Student: The target is a peptidase S26 domain-containing protein from Sphingomonadaceae, and the binder is a nanobody, numbered sequentially.

Target: MSGLSTPRSEALLQPLGTQARAEKRRFRNRLVIAALASFWVGALGQTAAMPPLPLLVWNASASAPMGLYWVNRKRELLPGETVIARMPYAWREFAAARRYLPSNVPLVKRVAASNGQQVCGLGPLIFIDGVPTVERRLRDGQGRPMPWWEGCWRLRHGQYFLLMKDSPESFDGRYFGITGGADIIGPARRIWAR

Starting design: QVQLVESGGGLVQPGGSLRLSCVDSRSLSGPNTKNWYRQAPGKERELVAALFGRDLTDYADSVKGRFTISRDNAKNTVYLQMRDLKPEDTAVYYCNLNGPVDSEPSPWGQGTQVTVSS

A model of the two together, with the target as the first chain:
Amino acid sequence: MSGLSTPRSEALLQPLGTQARAEKRRFRNRLVIAALASFWVGALGQTAAMPPLPLLVWNASASAPMGLYWVNRKRELLPGETVIARMPYAWREFAAARRYLPSNVPLVKRVAASNGQQVCGLGPLIFIDGVPTVERRLRDGQGRPMPWWEGCWRLRHGQYFLLMKDSPESFDGRYFGITGGADIIGPARRIWAR
Amino acid sequence: QVQLVESGGGLVQPGGSLRLSCVDSRSLSGPNTKNWYRQAPGKERELVAALFGRDLTDYADSVKGRFTISRDNAKNTVYLQMRDLKPEDTAVYYCNLNGPVDSEPSPWGQGTQVTVSS
């Protein structure tokens, strides 16, 4: 018979023990690598399914200083602060059709009024707490009708009135009105000038 | 809650007329831009007409001269008068509003069906 081999059997047992430990280590290492890979695929999948809020925003619009903006965590904002916001939903298609701003591009504007302040649109003038603040136009530079609201509203918690006071051409709250807190992304600072 | 109720749709022959109505219970307190949109099967919703707070209007090119948007403030109602209807006007018509006091997107109503059959 292959007596095969009592010496062969003993020799096989020794190499088999060594190979079994090596195979166990290789198997464990592959399990560890697979677990790490699965963890990172899952982490990447989570970020793809739930994209984070933008931390950096590029402003190419002339209504605010051009450049790169750092966006901070959303908090209660005060007049004078620069903010990144989404245009109120109903105005996005209008603004895109007018070529004021592409759909889903965020606004870079300043807070002109916040909670407890009153904003009024009366004729060509916008008033904040009774003070004439900016003018608005009935028609844009191409003669097309501009959105127009009249009346007075007192801002509630989470509501903001966004204006670029030094930019007569700005498509801002003078035309689309009050911005709700759900459309606020956060306060921003310009970190790189164009 | 916001309740926009569209009505006045129906079946008409090409060249016919309809007047759509939209009752807006929320805008009792302020000026809003009133809009009519339409959505044909398999197509995206498109803006058809807009009425701005000073009675200025804007229309999609496809409906200019045929459609007229108007309002009756006493009834809190906005209208879309449609004339010279064509088969391509077949869609569900929706109204909505946007205004200076809006913390959320205006919800869509169920709309009103307009069918122009040749």

How does the nanobody sit?

Tutor: Every structure and binding effect here is computed, not measured. In CDR2, F52 lies against target F94 and P145 to P147, while D58 forms a salt bridge with target R98. CDR1's P31 and CDR3's P100 meet target W149 and W153, and binder N98 reaches target A90 and W91.

Student: N98 hydrogen-bonds to target A90's backbone, and P100 to target I178's. True or false: N98Y with P100T weakens predicted binding.

Tutor: False; it barely shifts, and the starting design stays. The nanobody sits differently, though: Y98 takes over the target patch F52 occupied, and T100 only grazes target W91 and W148. The new packing may offset what is lost.

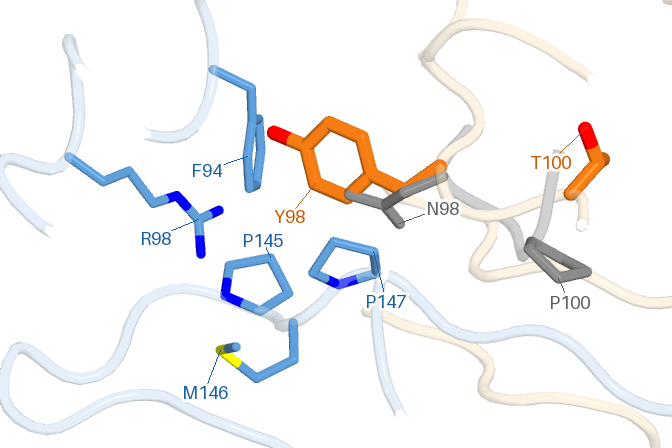
N98Y and P100T near target F94 and P145 to P147, with the old binder laid onto the new pose, old side chains gray, new ones orange and target residues blue. Here and below, any dashes link polar atoms that lie close in one sampled model; the discussion ignores those that don't recur across predictions.

Student: F52 covers that patch, and L56 also rests on target P145. If we make F52T and L56Q, do we lose affinity?

Tutor: Yes, predicted affinity falls, and no reliable pose emerges. Two polar replacements probably suit this nonpolar surface poorly, though their effects can't be separated.

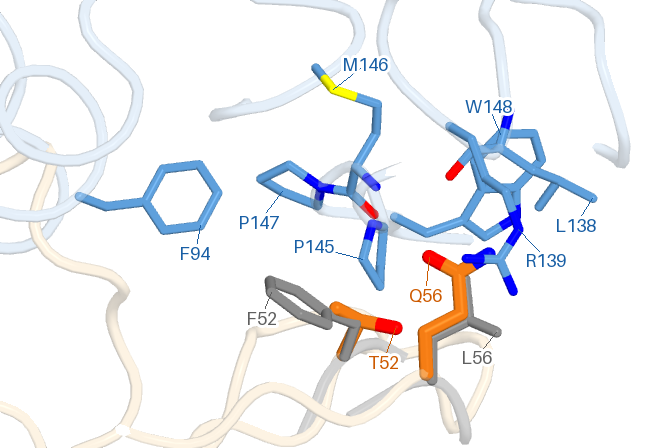
F52T and L56Q laid onto the earlier design's pose, near target F94, L138 and P145 to P147.

Student: P100 lies against target W149 and W153. Is it true, as my colleague thinks, that the P100Q variant should bind more poorly?

Tutor: Yes, the prediction agrees. The variant's placement is uncertain, but flexible, polar glutamine is plausibly a poor substitute for a compact ring beside two tryptophans.

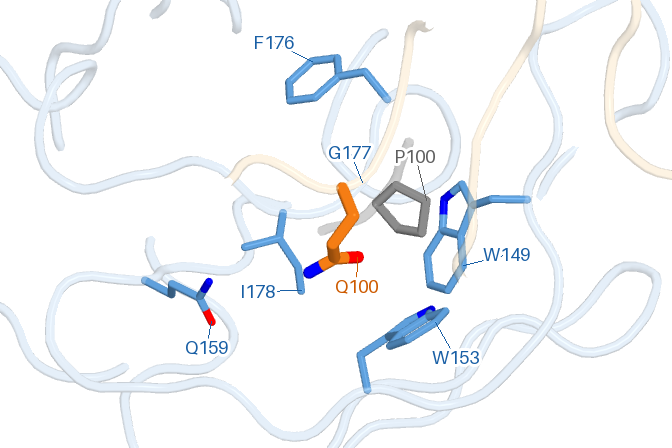
P100Q beside target W149, W153 and I178.

Student: In CDR1, T33 just brushes target W91. True or false: T33Y makes a weaker binder in the model.

Tutor: True, modelled binding weakens. Without a dependable pose, I can only suggest that tyrosine is too bulky here.

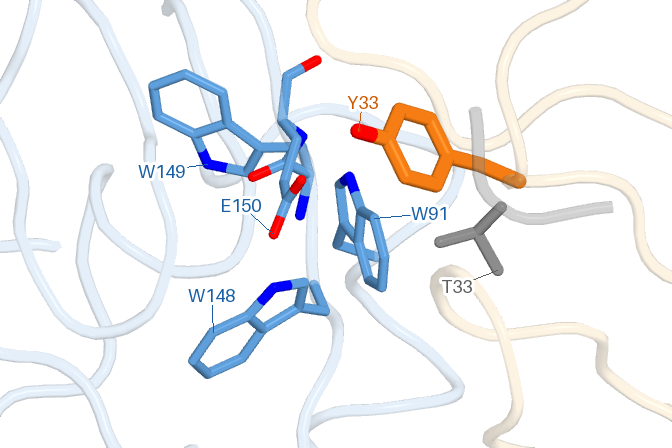
T33Y laid onto the earlier design's pose, near target W91, W148 and W149.

Student: P31 touches target W149, E150 and W153, and N98 touches target A90 and W91. Do P31A and N98R cost affinity?

Tutor: Yes, expected affinity drops, and the contacts are unresolved. A long, charged arginine may fit badly by target W91, but the alanine could also contribute.

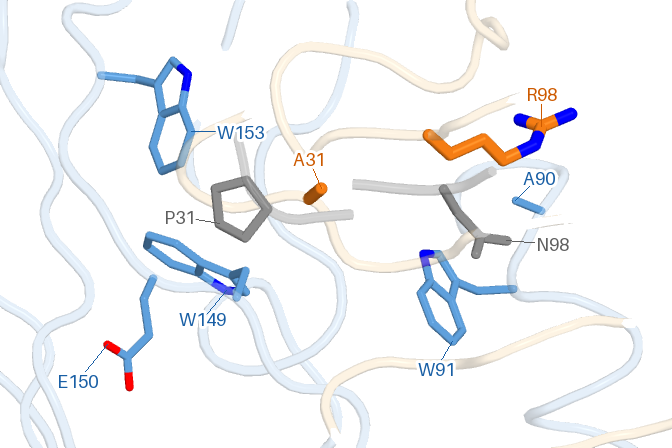
N98R and P31A with target A90, W91, W149 and W153.

Student: L56 rests on target P145, and CDR3's D102 skims target I178 and G180. My colleague expects poorer binding from L56V with D102S. Is that so?

Tutor: Yes, that is the prediction, with no clear placement. Valine's shorter reach or the loss of aspartate's charge might be responsible.

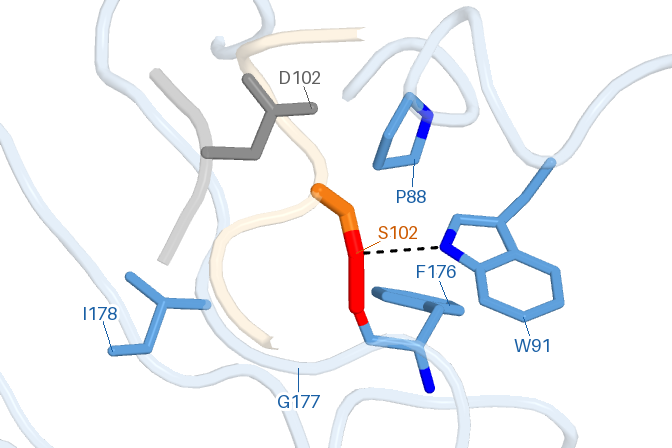
D102S near target P88, W91 and I178.

Student: Neither G30 in CDR1 nor S103 in CDR3 keeps steady contact with the target. True or false: G30L with S103V weakens binding.

Tutor: True, computed binding is weaker. The pose is uncertain, and contacts don't explain the result. Larger side chains might alter the shapes these loops prefer.

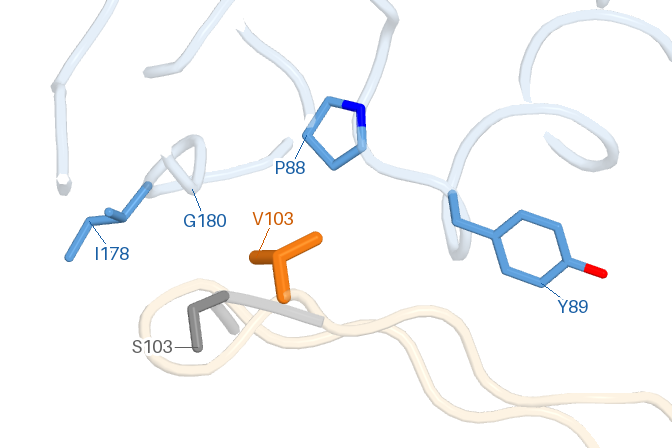
S103V near target P88, Y89, I178 and G180.

Student: P31 and P100 both lean on target W149 and W153. If we make P31S and P100V, do we lose affinity?

Tutor: No, predicted affinity rises greatly, and this becomes the best design so far. V100 keeps both tryptophan contacts and the backbone hydrogen bond to target I178, and now packs against I178 too. Binder V101 moves from target W153 to I178, while S31 touches the target only lightly. Valine's nonpolar packing may help, or serine may free CDR1 to settle better; this pair can't tell us which.

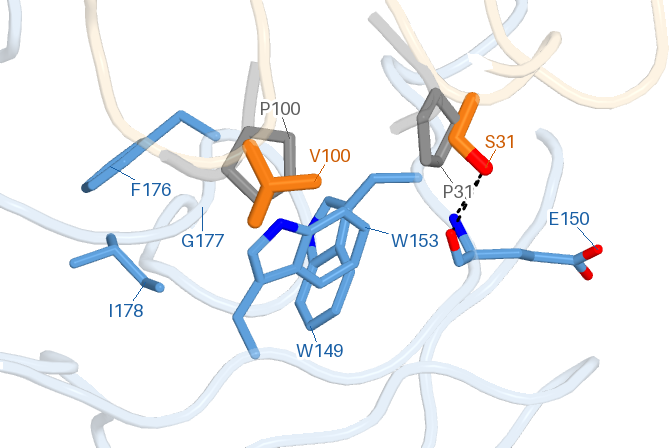
P100V and P31S beside target W149, E150, W153 and I178.

Student: In that design, F52 contacts target W91, F94 and P145 to P147, and T57 grazes target P145. True or false: F52V with T57N weakens binding.

Tutor: True, and the predicted loss is large. V52 retains only target P145, N57 still just grazes it, and binder V100 loses its packing on target I178. Valine probably can't span the patch as an aromatic ring does, although T57N may share the blame.

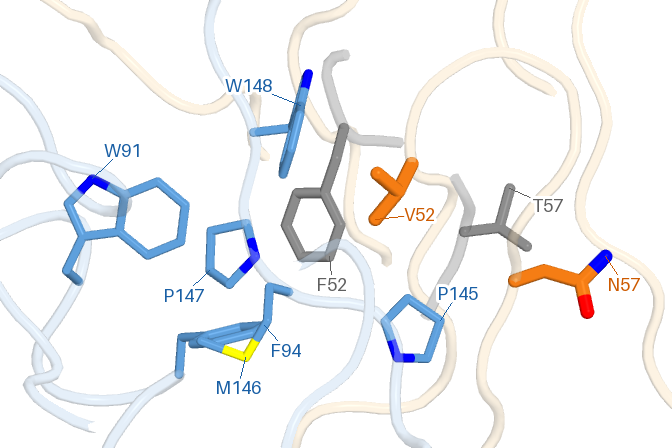
F52V and T57N with target W91, F94 and P145 to P147.

Student: L56 now lies against target L138 and P145, while N98 hardly reaches target A90 and W91. Do L56D and N98P lower affinity?

Tutor: No, computed affinity improves, and both mutations carry forward. D56 stays against target P145 and forms a salt bridge with target R139; P98 nestles against target A90 and W91. Binder W108 gains contact with target Y89, while binder R54 loses its salt bridge to target E150. Charge pairing and proline's snug fit could each contribute.

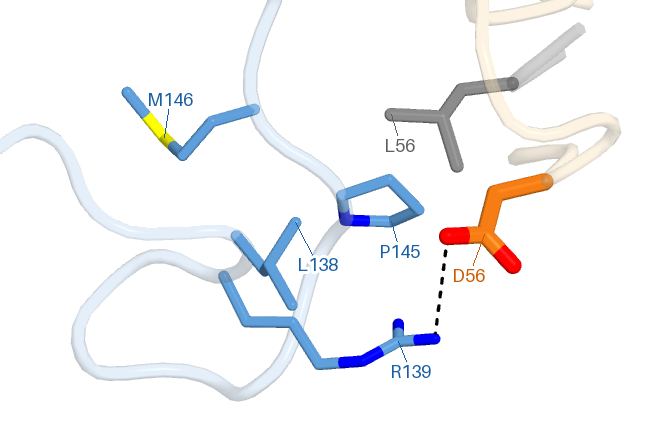
L56D beside target L138, R139 and P145.

Student: With P98 on target A90 and W91, and S103 making no lasting contact, my colleague thinks P98I plus S103G binds more poorly than the best design so far. Is that true?

Tutor: Yes, far more poorly in the prediction. The pose shifts: I98 keeps only target W91, and G103 brushes target W153. CDR1 rearranges its hydrogen bonds to the target backbone, and binder Y37 leaves target E93. Losing a rigid proline while adding a flexible glycine may unsettle CDR3.

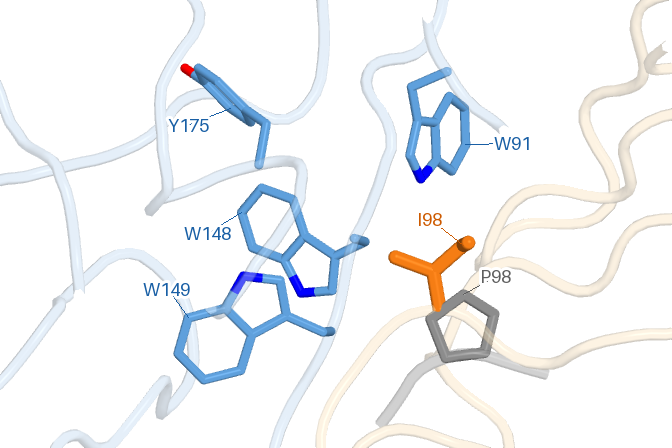
P98I near target W91, W148 and W149, with the old binder laid onto the new pose.

Student: CDR1's N32 rests on target W148 and hydrogen-bonds to its backbone. True or false: N32Y weakens binding.

Tutor: False; predicted binding hardly changes, so N32 stays. Y32 contacts target W148 and E150, and bonds to W148 backbone to backbone. That bond needs no particular side chain, which may explain the tolerance.

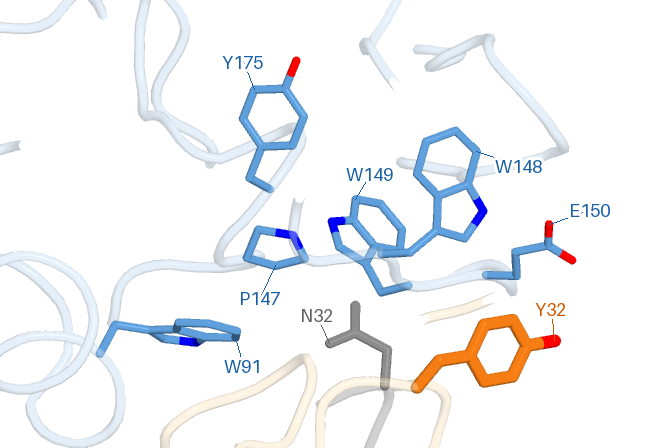
N32Y beside target W148, W149 and E150.

Student: If we make P98I alone, replacing the proline against target A90 and W91, do we lose affinity?

Tutor: Yes, modelled affinity falls sharply. I98 touches both residues, so local contacts don't explain it. Elsewhere, binder R54 and D58 gain contacts, but framework Y37 loses its hydrogen bond to target F94, and framework W108 leaves target E93. I infer that proline supplies a loop shape that a merely hydrophobic residue can't.

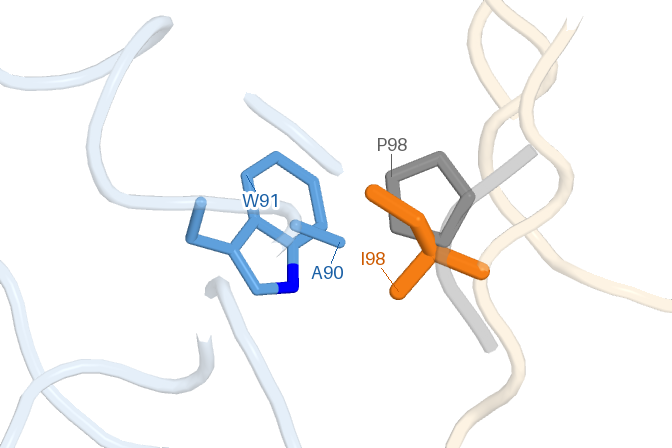
P98I beside target A90 and W91.

Student: F52 spans target F94 and P145 to P147, and P98 meets target A90 and W91. Is my colleague right to expect poorer binding from F52L with P98E?

Tutor: Yes, predicted binding is much weaker, with no trustworthy pose. Leucine lacks the flat ring, and glutamate brings charge to a nonpolar spot while removing proline's constraint. Either could hurt.

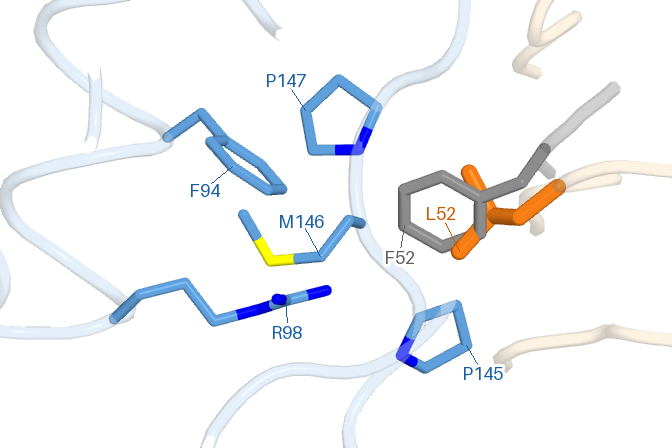
F52L near target F94 and P145 to P147.

Student: D58 pairs with target R98, and CDR3's G99 lightly touches target W91 and F176. True or false: D58Q with G99W weakens binding.

Tutor: True, by a wide computed margin. Q58 makes a hydrogen bond to target R98 in place of the salt bridge, and W99 lies against target W153. Lost charge attraction, strain from replacing glycine, or both may outweigh that new contact.

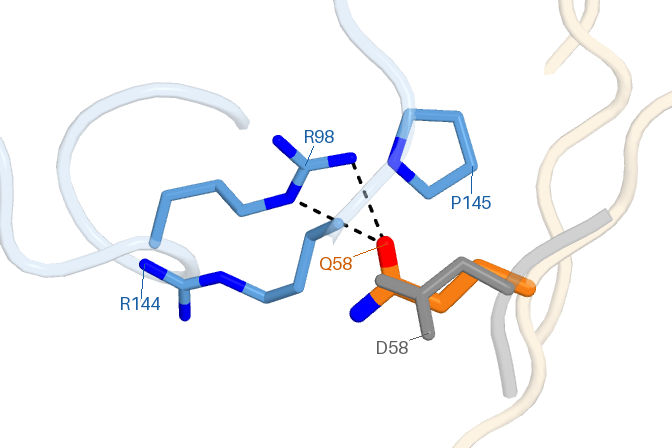
D58Q beside target R98, R144 and P145.

Student: V100 sits on target W149 and W153, with a backbone hydrogen bond to target I178. If we make V100P, do we lose affinity?

Tutor: No, we gain predicted affinity, and the mutation is kept. P100 preserves those contacts. Binder S31 now packs against target W149 and bonds to target E150's backbone, and binder R54 meets target W148, though N32 loses its hold on target W148 and W108 on target Y89. Proline may steady CDR3. This also suggests that P31S drove the earlier paired gain, although the surrounding sequence has since changed.

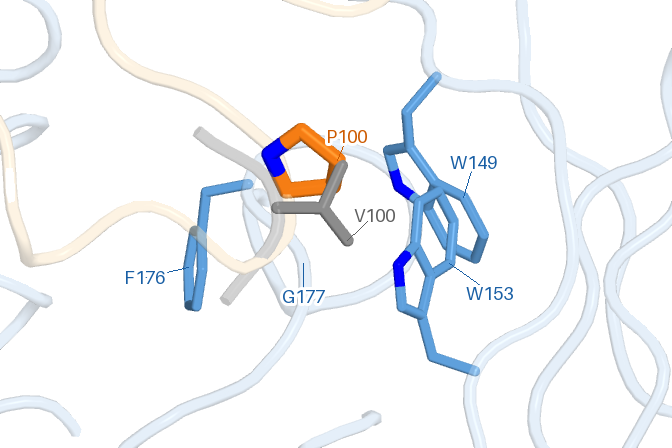
V100P beside target W149, W153, F176 and G177.

Student: Which design is best overall?

Tutor: This one, carrying P31S, L56D and N98P. It is predicted to bind far better than the start, and its modelled interface is confident.

Final design: QVQLVESGGGLVQPGGSLRLSCVDSRSLSGSNTKNWYRQAPGKERELVAALFGRDDTDYADSVKGRFTISRDNAKNTVYLQMRDLKPEDTAVYYCNLPGPVDSEPSPWGQGTQVTVSS

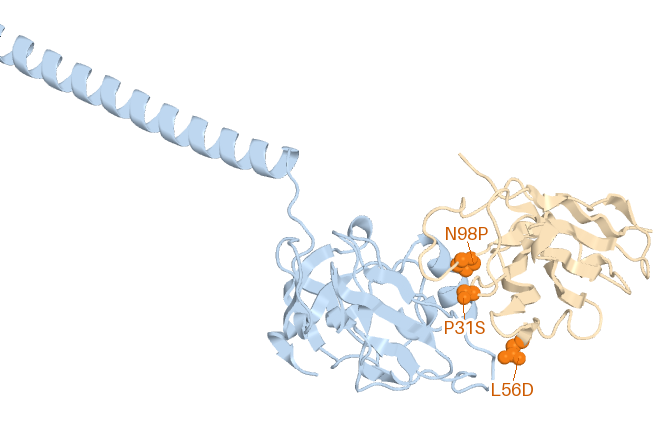
The final complex, with the target pale blue, the binder pale orange and the side chains changed by P31S, L56D and N98P as orange spheres.

Student: What does this target want from a binder?

Tutor: The predictions favor nonpolar side chains of the proper shape: an aromatic ring at binder 52 across target F94 and P145 to P147, proline at 98 against target A90 and W91, and proline at 100, ahead of valine, on target W149 and W153 with its backbone bonded to target I178. Framework Y37, L47 and W108 add contacts along the target's helix around E93 and F94.

Around that core, they favor a small polar serine at binder 31, aspartate at 58 facing target R98, and aspartate at 56, although its salt bridge to target R139 isn't evident in the final design. These preferences, like that for F52, rest on paired mutations.

They argue against shrinking binder F52, putting isoleucine or a charge at 98, glutamine at 100, or a bulky aromatic at 33 or 99. Of those, only P98I, P100Q and T33Y are shown to lower predicted binding on their own.